Scientist: The target is a tetratricopeptide repeat protein from Methanospirillum sp.: MLPAGIATASPGLEGPVVDAVSFYNQAVDAAENGSYEEALVLVDKSLQIKPDFYLAQITKAGLLSRKGDYDEAEVLLKKAEQNHKDNPYILAAMASLYIET

The starting minibinder is: SEKSKELAREFLEKIIEVIKDAIKGPDSNLKEKLKDVMKDFAKKYREEKEDDEDPEAEPRAFPLFVDRMASALEKKSKDQLKDLVRRLEALL

A model of the two together, with the target as the first chain:
């Protein structure tokens, strides 16, 4: 049995090479399993690597909306829209936010 | 791109159509209609991602939140739904 205090990462946490897409996919996996706080941590790690990664921005906006943090979600989606004008997936996320508010 | 604009317009028009149907009266299939629109959009978006900045990343998030959208729509009055349609049409 490996104690949780071992400094080396467990195989379950290593996943693919730590990059923005890997953290984004892990965040979505966590959200699919209902682990929303873990999903927020993971999507923030994705955005630390690639701040304008719009798929991660959309994912975080959805998680924020689930928490009722609609103002934060809207700010994030508008930032994504500024960097990716007329991106259809960002526009779909904005529509989803409007539906929830 | 022109393809991206057309896809966004198509998605918004389909969502608006679902909402307009809900204005007409209770719609027991509202959740399923939303799921179908989101799945169709996600599929078409993958087919059009060739010039996207992140071609290797898949858009996975929206199916996760469909139940929340359907629940939110079911809580709205007809006047609120009409206002929502105007706001969504402004995105077109």
């Amino acid at each position: 049995m490996l104690p949780a205090g071992i400094a080396t990462a467990s195989p379950g946490l290593e996943g693919p090479v730590v990059d923005a897409v890997s953290f984004y996919n892990q965040a979505v996996d966590a959200a699919e399993n209902g682990s929303y706080e873990e999903a927020l941590v993971l999507v923030d790690k994705s955005l630390q690597i690639k701040p304008d990664f719009y798929l991660a921005q959309i994912t975080k906006a959805g998680l924020l909306s689930r928490k009722g943090d609609y103002d934060e979600a809207e700010v994030l989606l508008k930032k994504a829209e500024q960097n990716h004008k007329d991106n259809p997936y960002i526009l779909a996320a904005m529509a989803s936010l409007y539906i929830e508010t | 791109s022109e393809k991206s604009k057309e896809l966004a317009r198509e998605f918004l028009e389909k969502i608006i159509e679902v909402i307009k149907d809900a204005i007409k009266g209770p719609d027991s299939n509202l959740k399923e209609k939303l799921k179908d629109v989101m799945k169709d959009f996600a599929k078409k978006y993958r087919e059009e991602k060739e010039d996207d900045e992140d071609p290797e990343a898949e858009p996975r998030a929206f199916p996760l939140f469909v139940d929340r959208m359907a629940s939110a729509l079911e809580k709205k009055s007809k006047d609120q739904l009409k206002d929502l349609v105007r706001r969504l049409e402004a995105l077109l």

Where do they meet?

Colleague: On a mostly helical face of the target. Binder helices 1 and 2 sit around target Pro88 and Ala92, helices 3 and 4 cover target Tyr98 to Glu100, and the intervening loop reaches target Tyr24 and Glu32. Every structure and outcome here is computed, with nothing measured.

Scientist: Each step makes swaps in the best binder so far, the reference. Loop residue Ala61 only grazes target Tyr24 and Thr59. Say whether Ala61 to Tyr raises binding.

Colleague: It doesn't; predicted binding is flat. The ring rests on target Thr59 and Gly62 without evident benefit, so Ala61 stays.

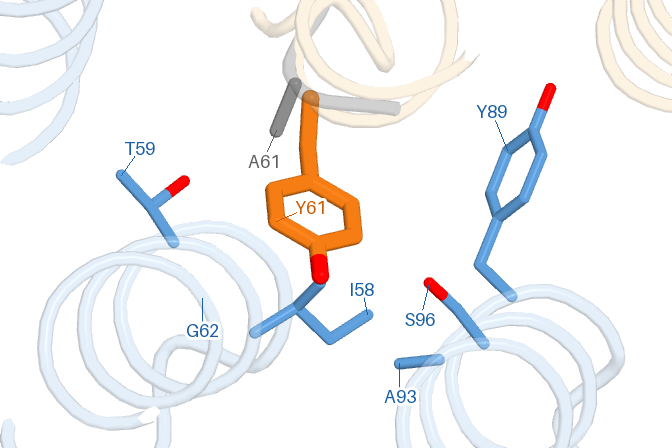
Ala61 to Tyr near target Thr59 and Gly62, with the old side chain gray, the new one orange and target residues blue. These views use one predicted model apiece and draw its polar contacts as dashes; some don't hold up in repeat predictions, and the text doesn't count them.

Scientist: Ala72 in helix 3 touches target Ile99 and Glu100. If I introduce Ala72 to Trp, does binding go down?

Colleague: Yes, it drops in the prediction. Trp keeps both partners, but contacts elsewhere go, including binder Leu88 against target Tyr98. Its bulk may shift how the helices sit.

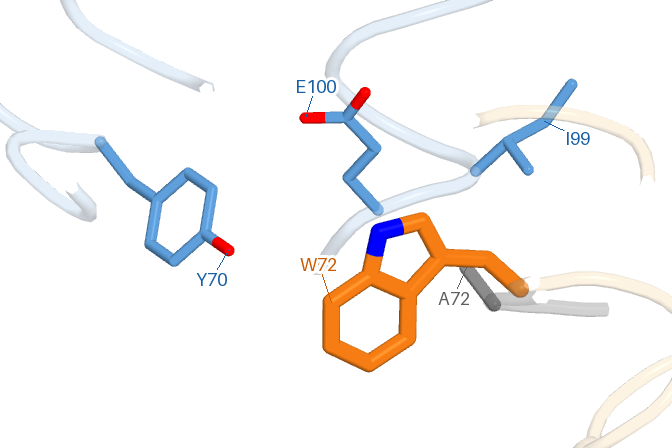
Ala72 to Trp near target Tyr70, Ile99 and Glu100.

Scientist: Arg68 in helix 3 forms a salt bridge with target Glu100, close to target Arg66. Leu84 in helix 4 meets target Tyr98 and Ile99. Do Arg68 to Val and Leu84 to Ile disrupt association?

Colleague: Yes, modelled association is disrupted. The salt bridge disappears, and Ile84 misses target Tyr98. Those losses may outweigh any relief of repulsion between the arginines, though neither swap is tested alone.

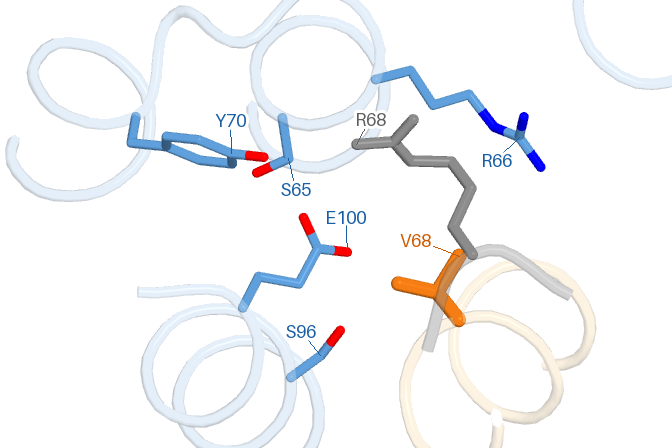
Arg68 to Val near target Arg66 and Glu100.

Scientist: Phe11 in helix 1 lies against target Ala92. With Phe11 to Tyr, is binding tightened or loosened?

Colleague: Seemingly neither, as computed. The ring keeps that contact, and the hydroxyl appears to add nothing.

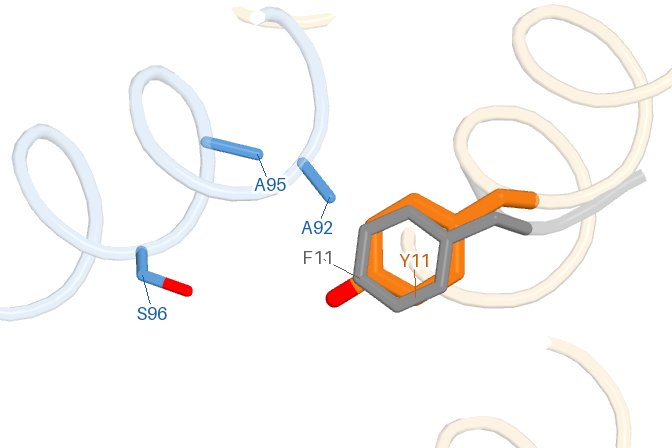
Phe11 to Tyr near target Ala92, Ala95 and Ser96.

Scientist: Loop residue Phe65 rests on target Gly62. Up, down, or flat: binding after Phe65 to Ala?

Colleague: Up, by prediction, and this becomes the reference. Ala65 just brushes target Arg66. Binder Pro63 now meets target Ile58, while binder Arg60 loses hydrogen bonds to target Tyr24 and Asn25. Removing the ring may let the loop settle more comfortably.

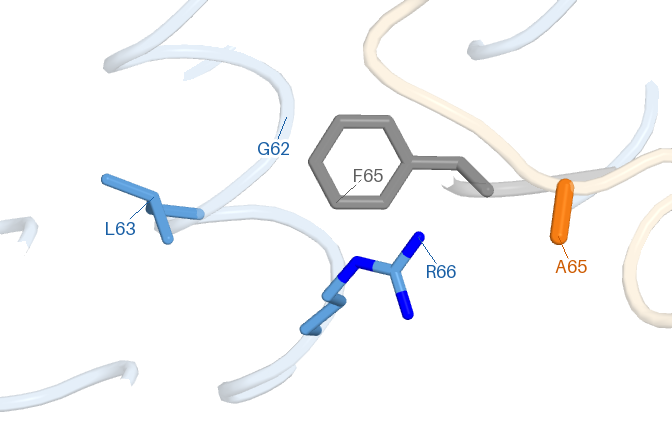
Phe65 to Ala near target Gly62, Leu63 and Arg66.

Scientist: Binder Phe11 still touches target Ala92. Compare Phe11 to Leu with the reference: which binds more tightly?

Colleague: The reference is predicted to. Leu reaches target Ala92, but binder Phe41 no longer does, and binder Pro63 leaves target Ile58. Since Tyr is tolerated here, an aromatic ring may help support the surrounding packing.

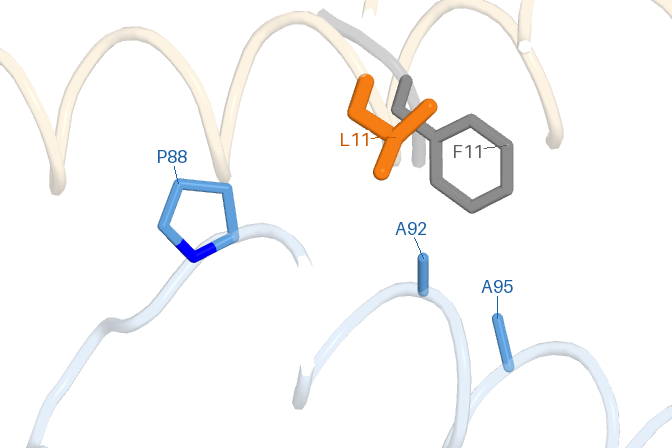
Phe11 to Leu near target Pro88, Ala92 and Ala95.

Scientist: Loop residue Phe62 currently has no stable target partner, and Met69 in helix 3 contacts target Ser96 and Ile99. Say whether Phe62 to Leu with Met69 to Ile raises binding.

Colleague: It doesn't; it lowers predicted binding. Leu62 finds target Tyr89 and Ala92, and Ile69 keeps the old partners. However, binder Pro63 leaves target Ile58, and binder Lys76 loses its hydrogen bond to target Thr101. Either swap could be responsible.

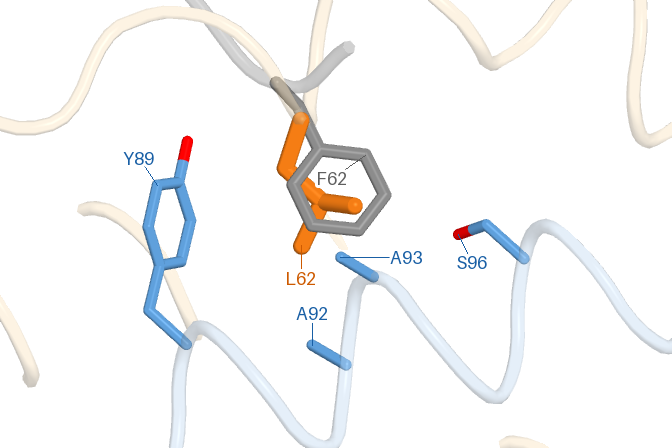
Phe62 to Leu near target Tyr89 and Ala92.

Scientist: Ala42 in helix 2 makes no lasting target contact, and the backbone of loop residue Glu58 hydrogen-bonds to target Tyr24. If I introduce Ala42 to Phe and Glu58 to Gln, does binding go down?

Colleague: No, it goes up in the model, and both swaps join Ala65 in the reference. Phe42 reaches target Tyr89, Gln58 keeps the backbone bond, and binder Glu53 gains a hydrogen bond to target Tyr54. Added aromatic packing is a plausible reason, but can't be separated from removing the charge at 58.

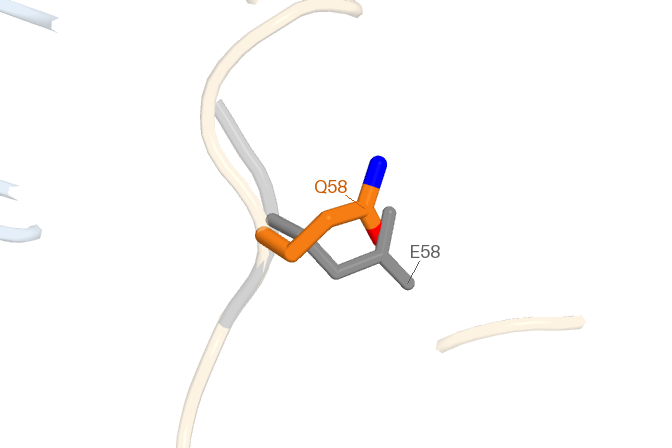
Glu58 to Gln, with no target residue near enough to draw.

Scientist: Glu17 in helix 1 has no regular target partner. Does Glu17 to Gln disrupt association?

Colleague: No, predicted association is unaffected. Gln finds no partner either. Binder Glu53 loses its hydrogen bond to target Tyr54, suggesting that bond is dispensable.

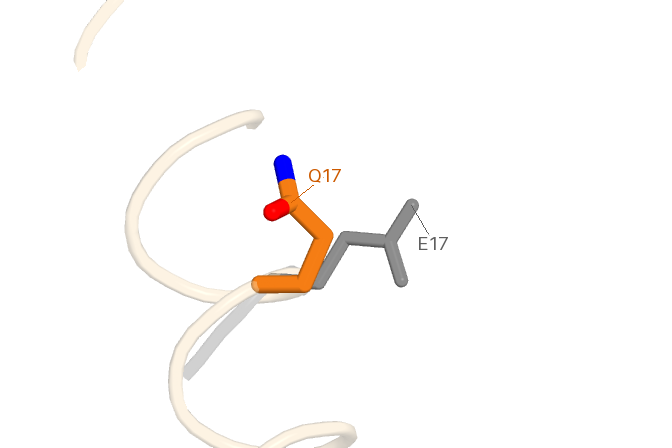
Glu17 to Gln, with no target residue within drawing range.

Scientist: Lys5 in helix 1 leans on target Asp86. With Lys5 to Arg, is binding tightened or loosened?

Colleague: Neither, by the look of the prediction. Arg adds a salt bridge to that aspartate, but competition from water may leave little net gain.

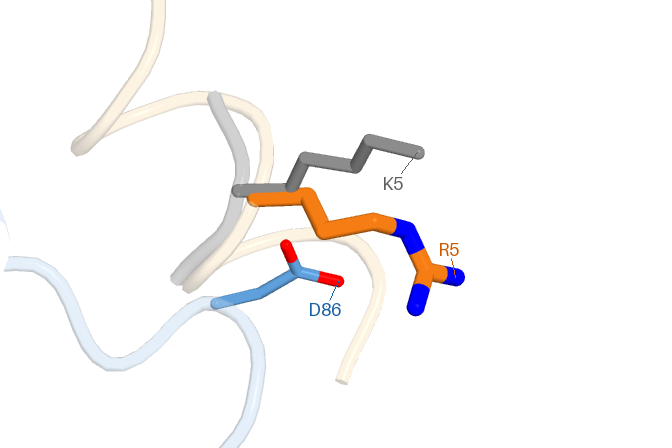
Lys5 to Arg near target Asp86.

Scientist: In this reference, binder Phe62 nestles among target Ala31, Tyr36, Gly62, Leu63 and Arg66. Up, down, or flat: binding after Phe62 to His?

Colleague: Down, as computed. His leaves that pocket and only skims target Val28. A smaller, more polar ring probably suits those largely nonpolar surroundings less well.

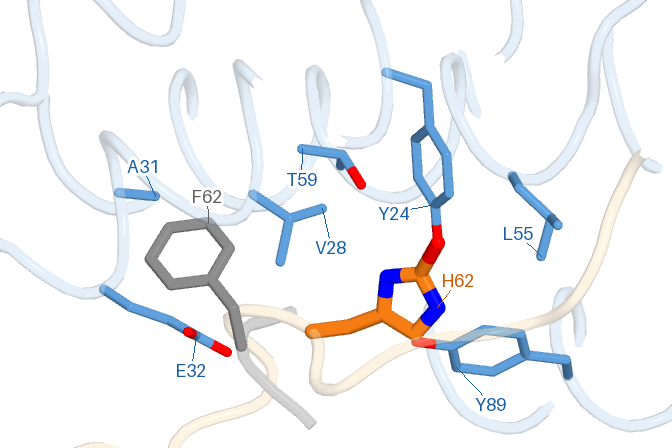
Phe62 to His near target Val28, Ala31 and Glu32.

Scientist: Ser4 in helix 1 touches target Pro88. Which binds more tightly, the Ser4 to Tyr variant or the reference?

Colleague: Neither; they are predicted to be equivalent. Tyr extends the contact to target Asn87, which also gains a hydrogen bond with binder Tyr45. This edge of the site may simply contribute little.

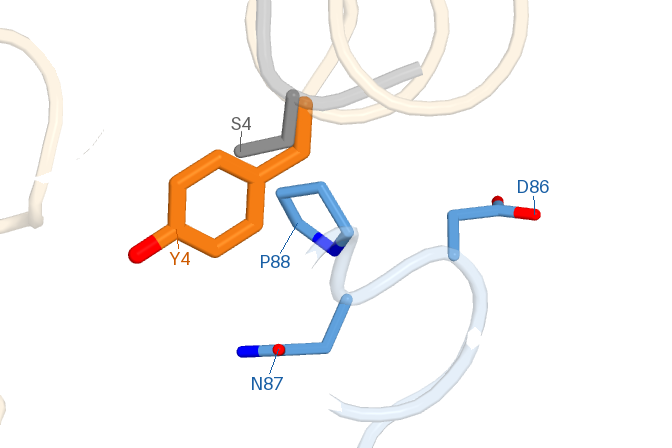
Ser4 to Tyr near target Asp86, Asn87 and Pro88.

Scientist: Ala8 in helix 1 meets target Pro88, and loop residue Leu64 covers target Tyr89, Ala92 and Ala93. Say whether Ala8 to Val with Leu64 to Asp raises binding.

Colleague: It doesn't; modelled binding falls. Val8 adds target Leu91, but Asp64 abandons the patch and hardly reaches target Tyr36 and Arg66. Burying a carboxylate on a nonpolar surface is costly, which may explain this, although Val8 could contribute.

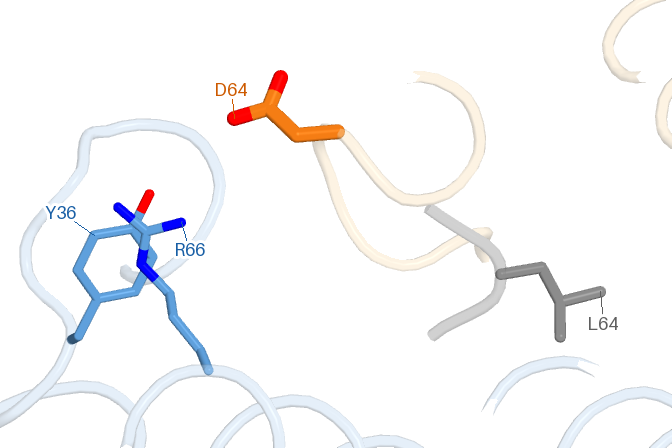
Leu64 to Asp near target Tyr36 and Arg66, with the old binder overlaid on the new pose.

Scientist: Binder Ser4 contacts target Pro88, and Arg87 in helix 4 lies along target Tyr98. If I introduce Ser4 to Met and Arg87 to Lys, does binding go down?

Colleague: No, it is expected to hold steady. Both contacts persist. Position 4 seems permissive, and lysine's carbon chain can probably stand in for arginine's.

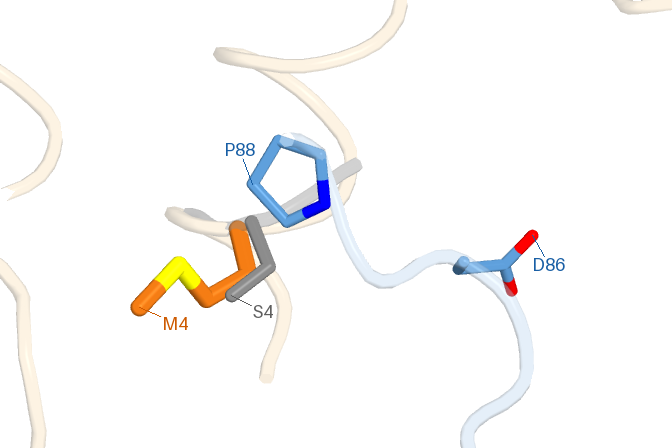
Ser4 to Met near target Asp86 and Pro88.

Scientist: Loop residue Asp54 touches target Val21. Does Asp54 to Asn disrupt association?

Colleague: No, computed association is about the same. Asn adds contact with target Phe53 and a hydrogen bond to target Lys50, while binder Glu53 leaves target Tyr54. The changes may cancel.

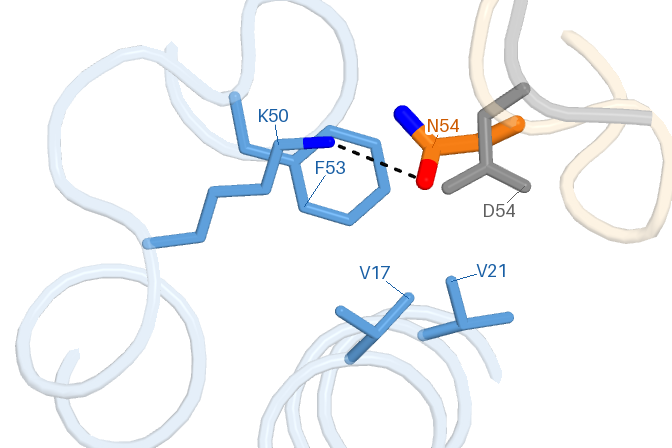
Asp54 to Asn near target Val21, Lys50 and Phe53.

Scientist: Loop residue Glu56 lightly brushes target Val21 and Asn25. With Glu56 to Tyr, is binding tightened or loosened?

Colleague: Apparently neither, in the model. The new hydrogen bond to target Asn25 uses the binder's backbone, so the ring seems to offer little.

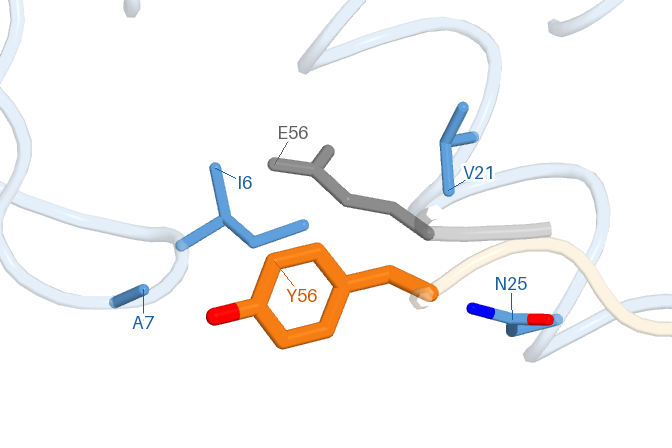
Glu56 to Tyr near target Val21 and Asn25.

Scientist: Loop residue Ala57 sits against target Val21, Tyr24 and Phe53. Lys76, in the loop after helix 3, hydrogen-bonds to the backbone of target Ile99 and Thr101. Up, down, or flat after Ala57 to Gly and Lys76 to Gly?

Colleague: Predicted binding is far down. Gly57 scarcely touches target Val21 and Leu55, and Gly76 loses the hydrogen bonds. Glycine removes both anchors and probably loosens the loops, but each swap's share is unknown.

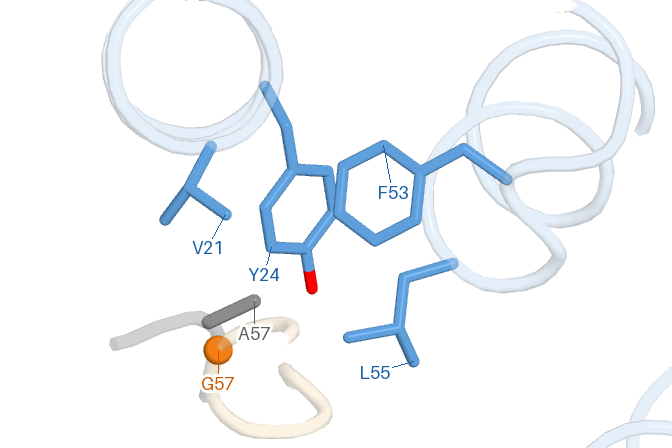
Ala57 to Gly near target Val21, Tyr24 and Phe53.

Scientist: Tyr45 in helix 2 hydrogen-bonds to target Tyr54 and rests on target Pro88 and Tyr89, while binder Phe62 fills its pocket by target Tyr36. Compare Tyr45 to Ala plus Phe62 to Leu with the reference: which binds more tightly?

Colleague: The reference, by a large predicted margin. Ala45 keeps only target Tyr89, and Leu62 merely grazes target Ile58 and Thr59. Losing aromatic packing at both places is the likely cause, though their effects aren't separated.

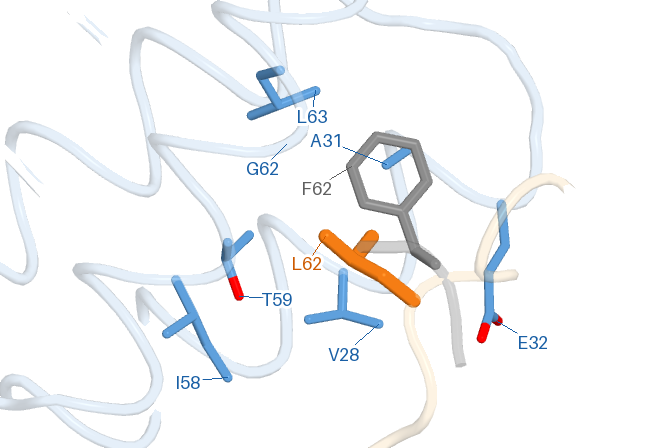
Phe62 to Leu near target Ala31, Ile58 and Thr59.

Scientist: Which design comes out best overall?

Colleague: The one carrying Phe65 to Ala, Ala42 to Phe and Glu58 to Gln. It is predicted to bind far better than the start, with a confidently modelled interface: SEKSKELAREFLEKIIEVIKDAIKGPDSNLKEKLKDVMKDFFKKYREEKEDDEDPEAQPRAFPLAVDRMASALEKKSKDQLKDLVRRLEALL

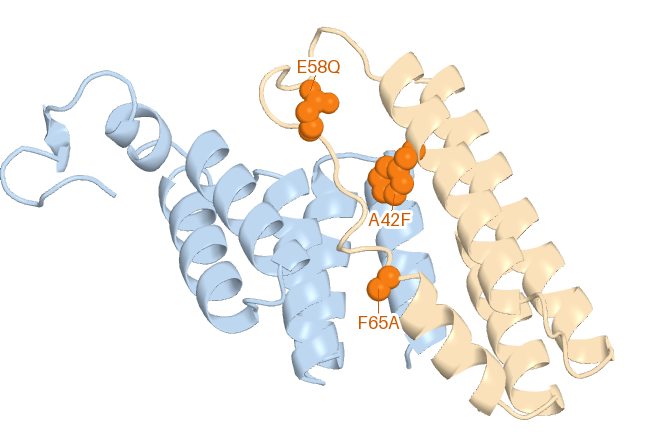
The final complex, with the target pale blue, the binder pale orange and side chains that differ from the start as orange spheres.

Scientist: So what does this target want from a binder?

Colleague: The predictions favor nonpolar cover over target Pro88, Tyr89 and Ala92, supplied by aromatic rings at binder positions 11, 41, 42 and 45 and by Leu64. In the binder's loop, they favor Phe62 in the pocket by target Tyr36, a small residue at 65, and Ala57 against target Val21 and Phe53.

Around target Tyr98 and Ile99, the favored design keeps binder Met69, Leu84 and a small Ala72, flanked by Arg68 pairing with target Glu100 and Lys76 bonding to the target backbone. Single swaps support the preferences at 11, 62, 65 and 72; the others rest on paired swaps or contacts alone.

The predictions argue against bulk at 65 or 72, Leu at 11 and His at 62, and less specifically against Asp at 64, glycines at the loop anchors, and removing the Tyr45 ring or Arg68 charge. Extra contacts from binder positions 4, 5, 54, 56 and 61 bring no predicted gain.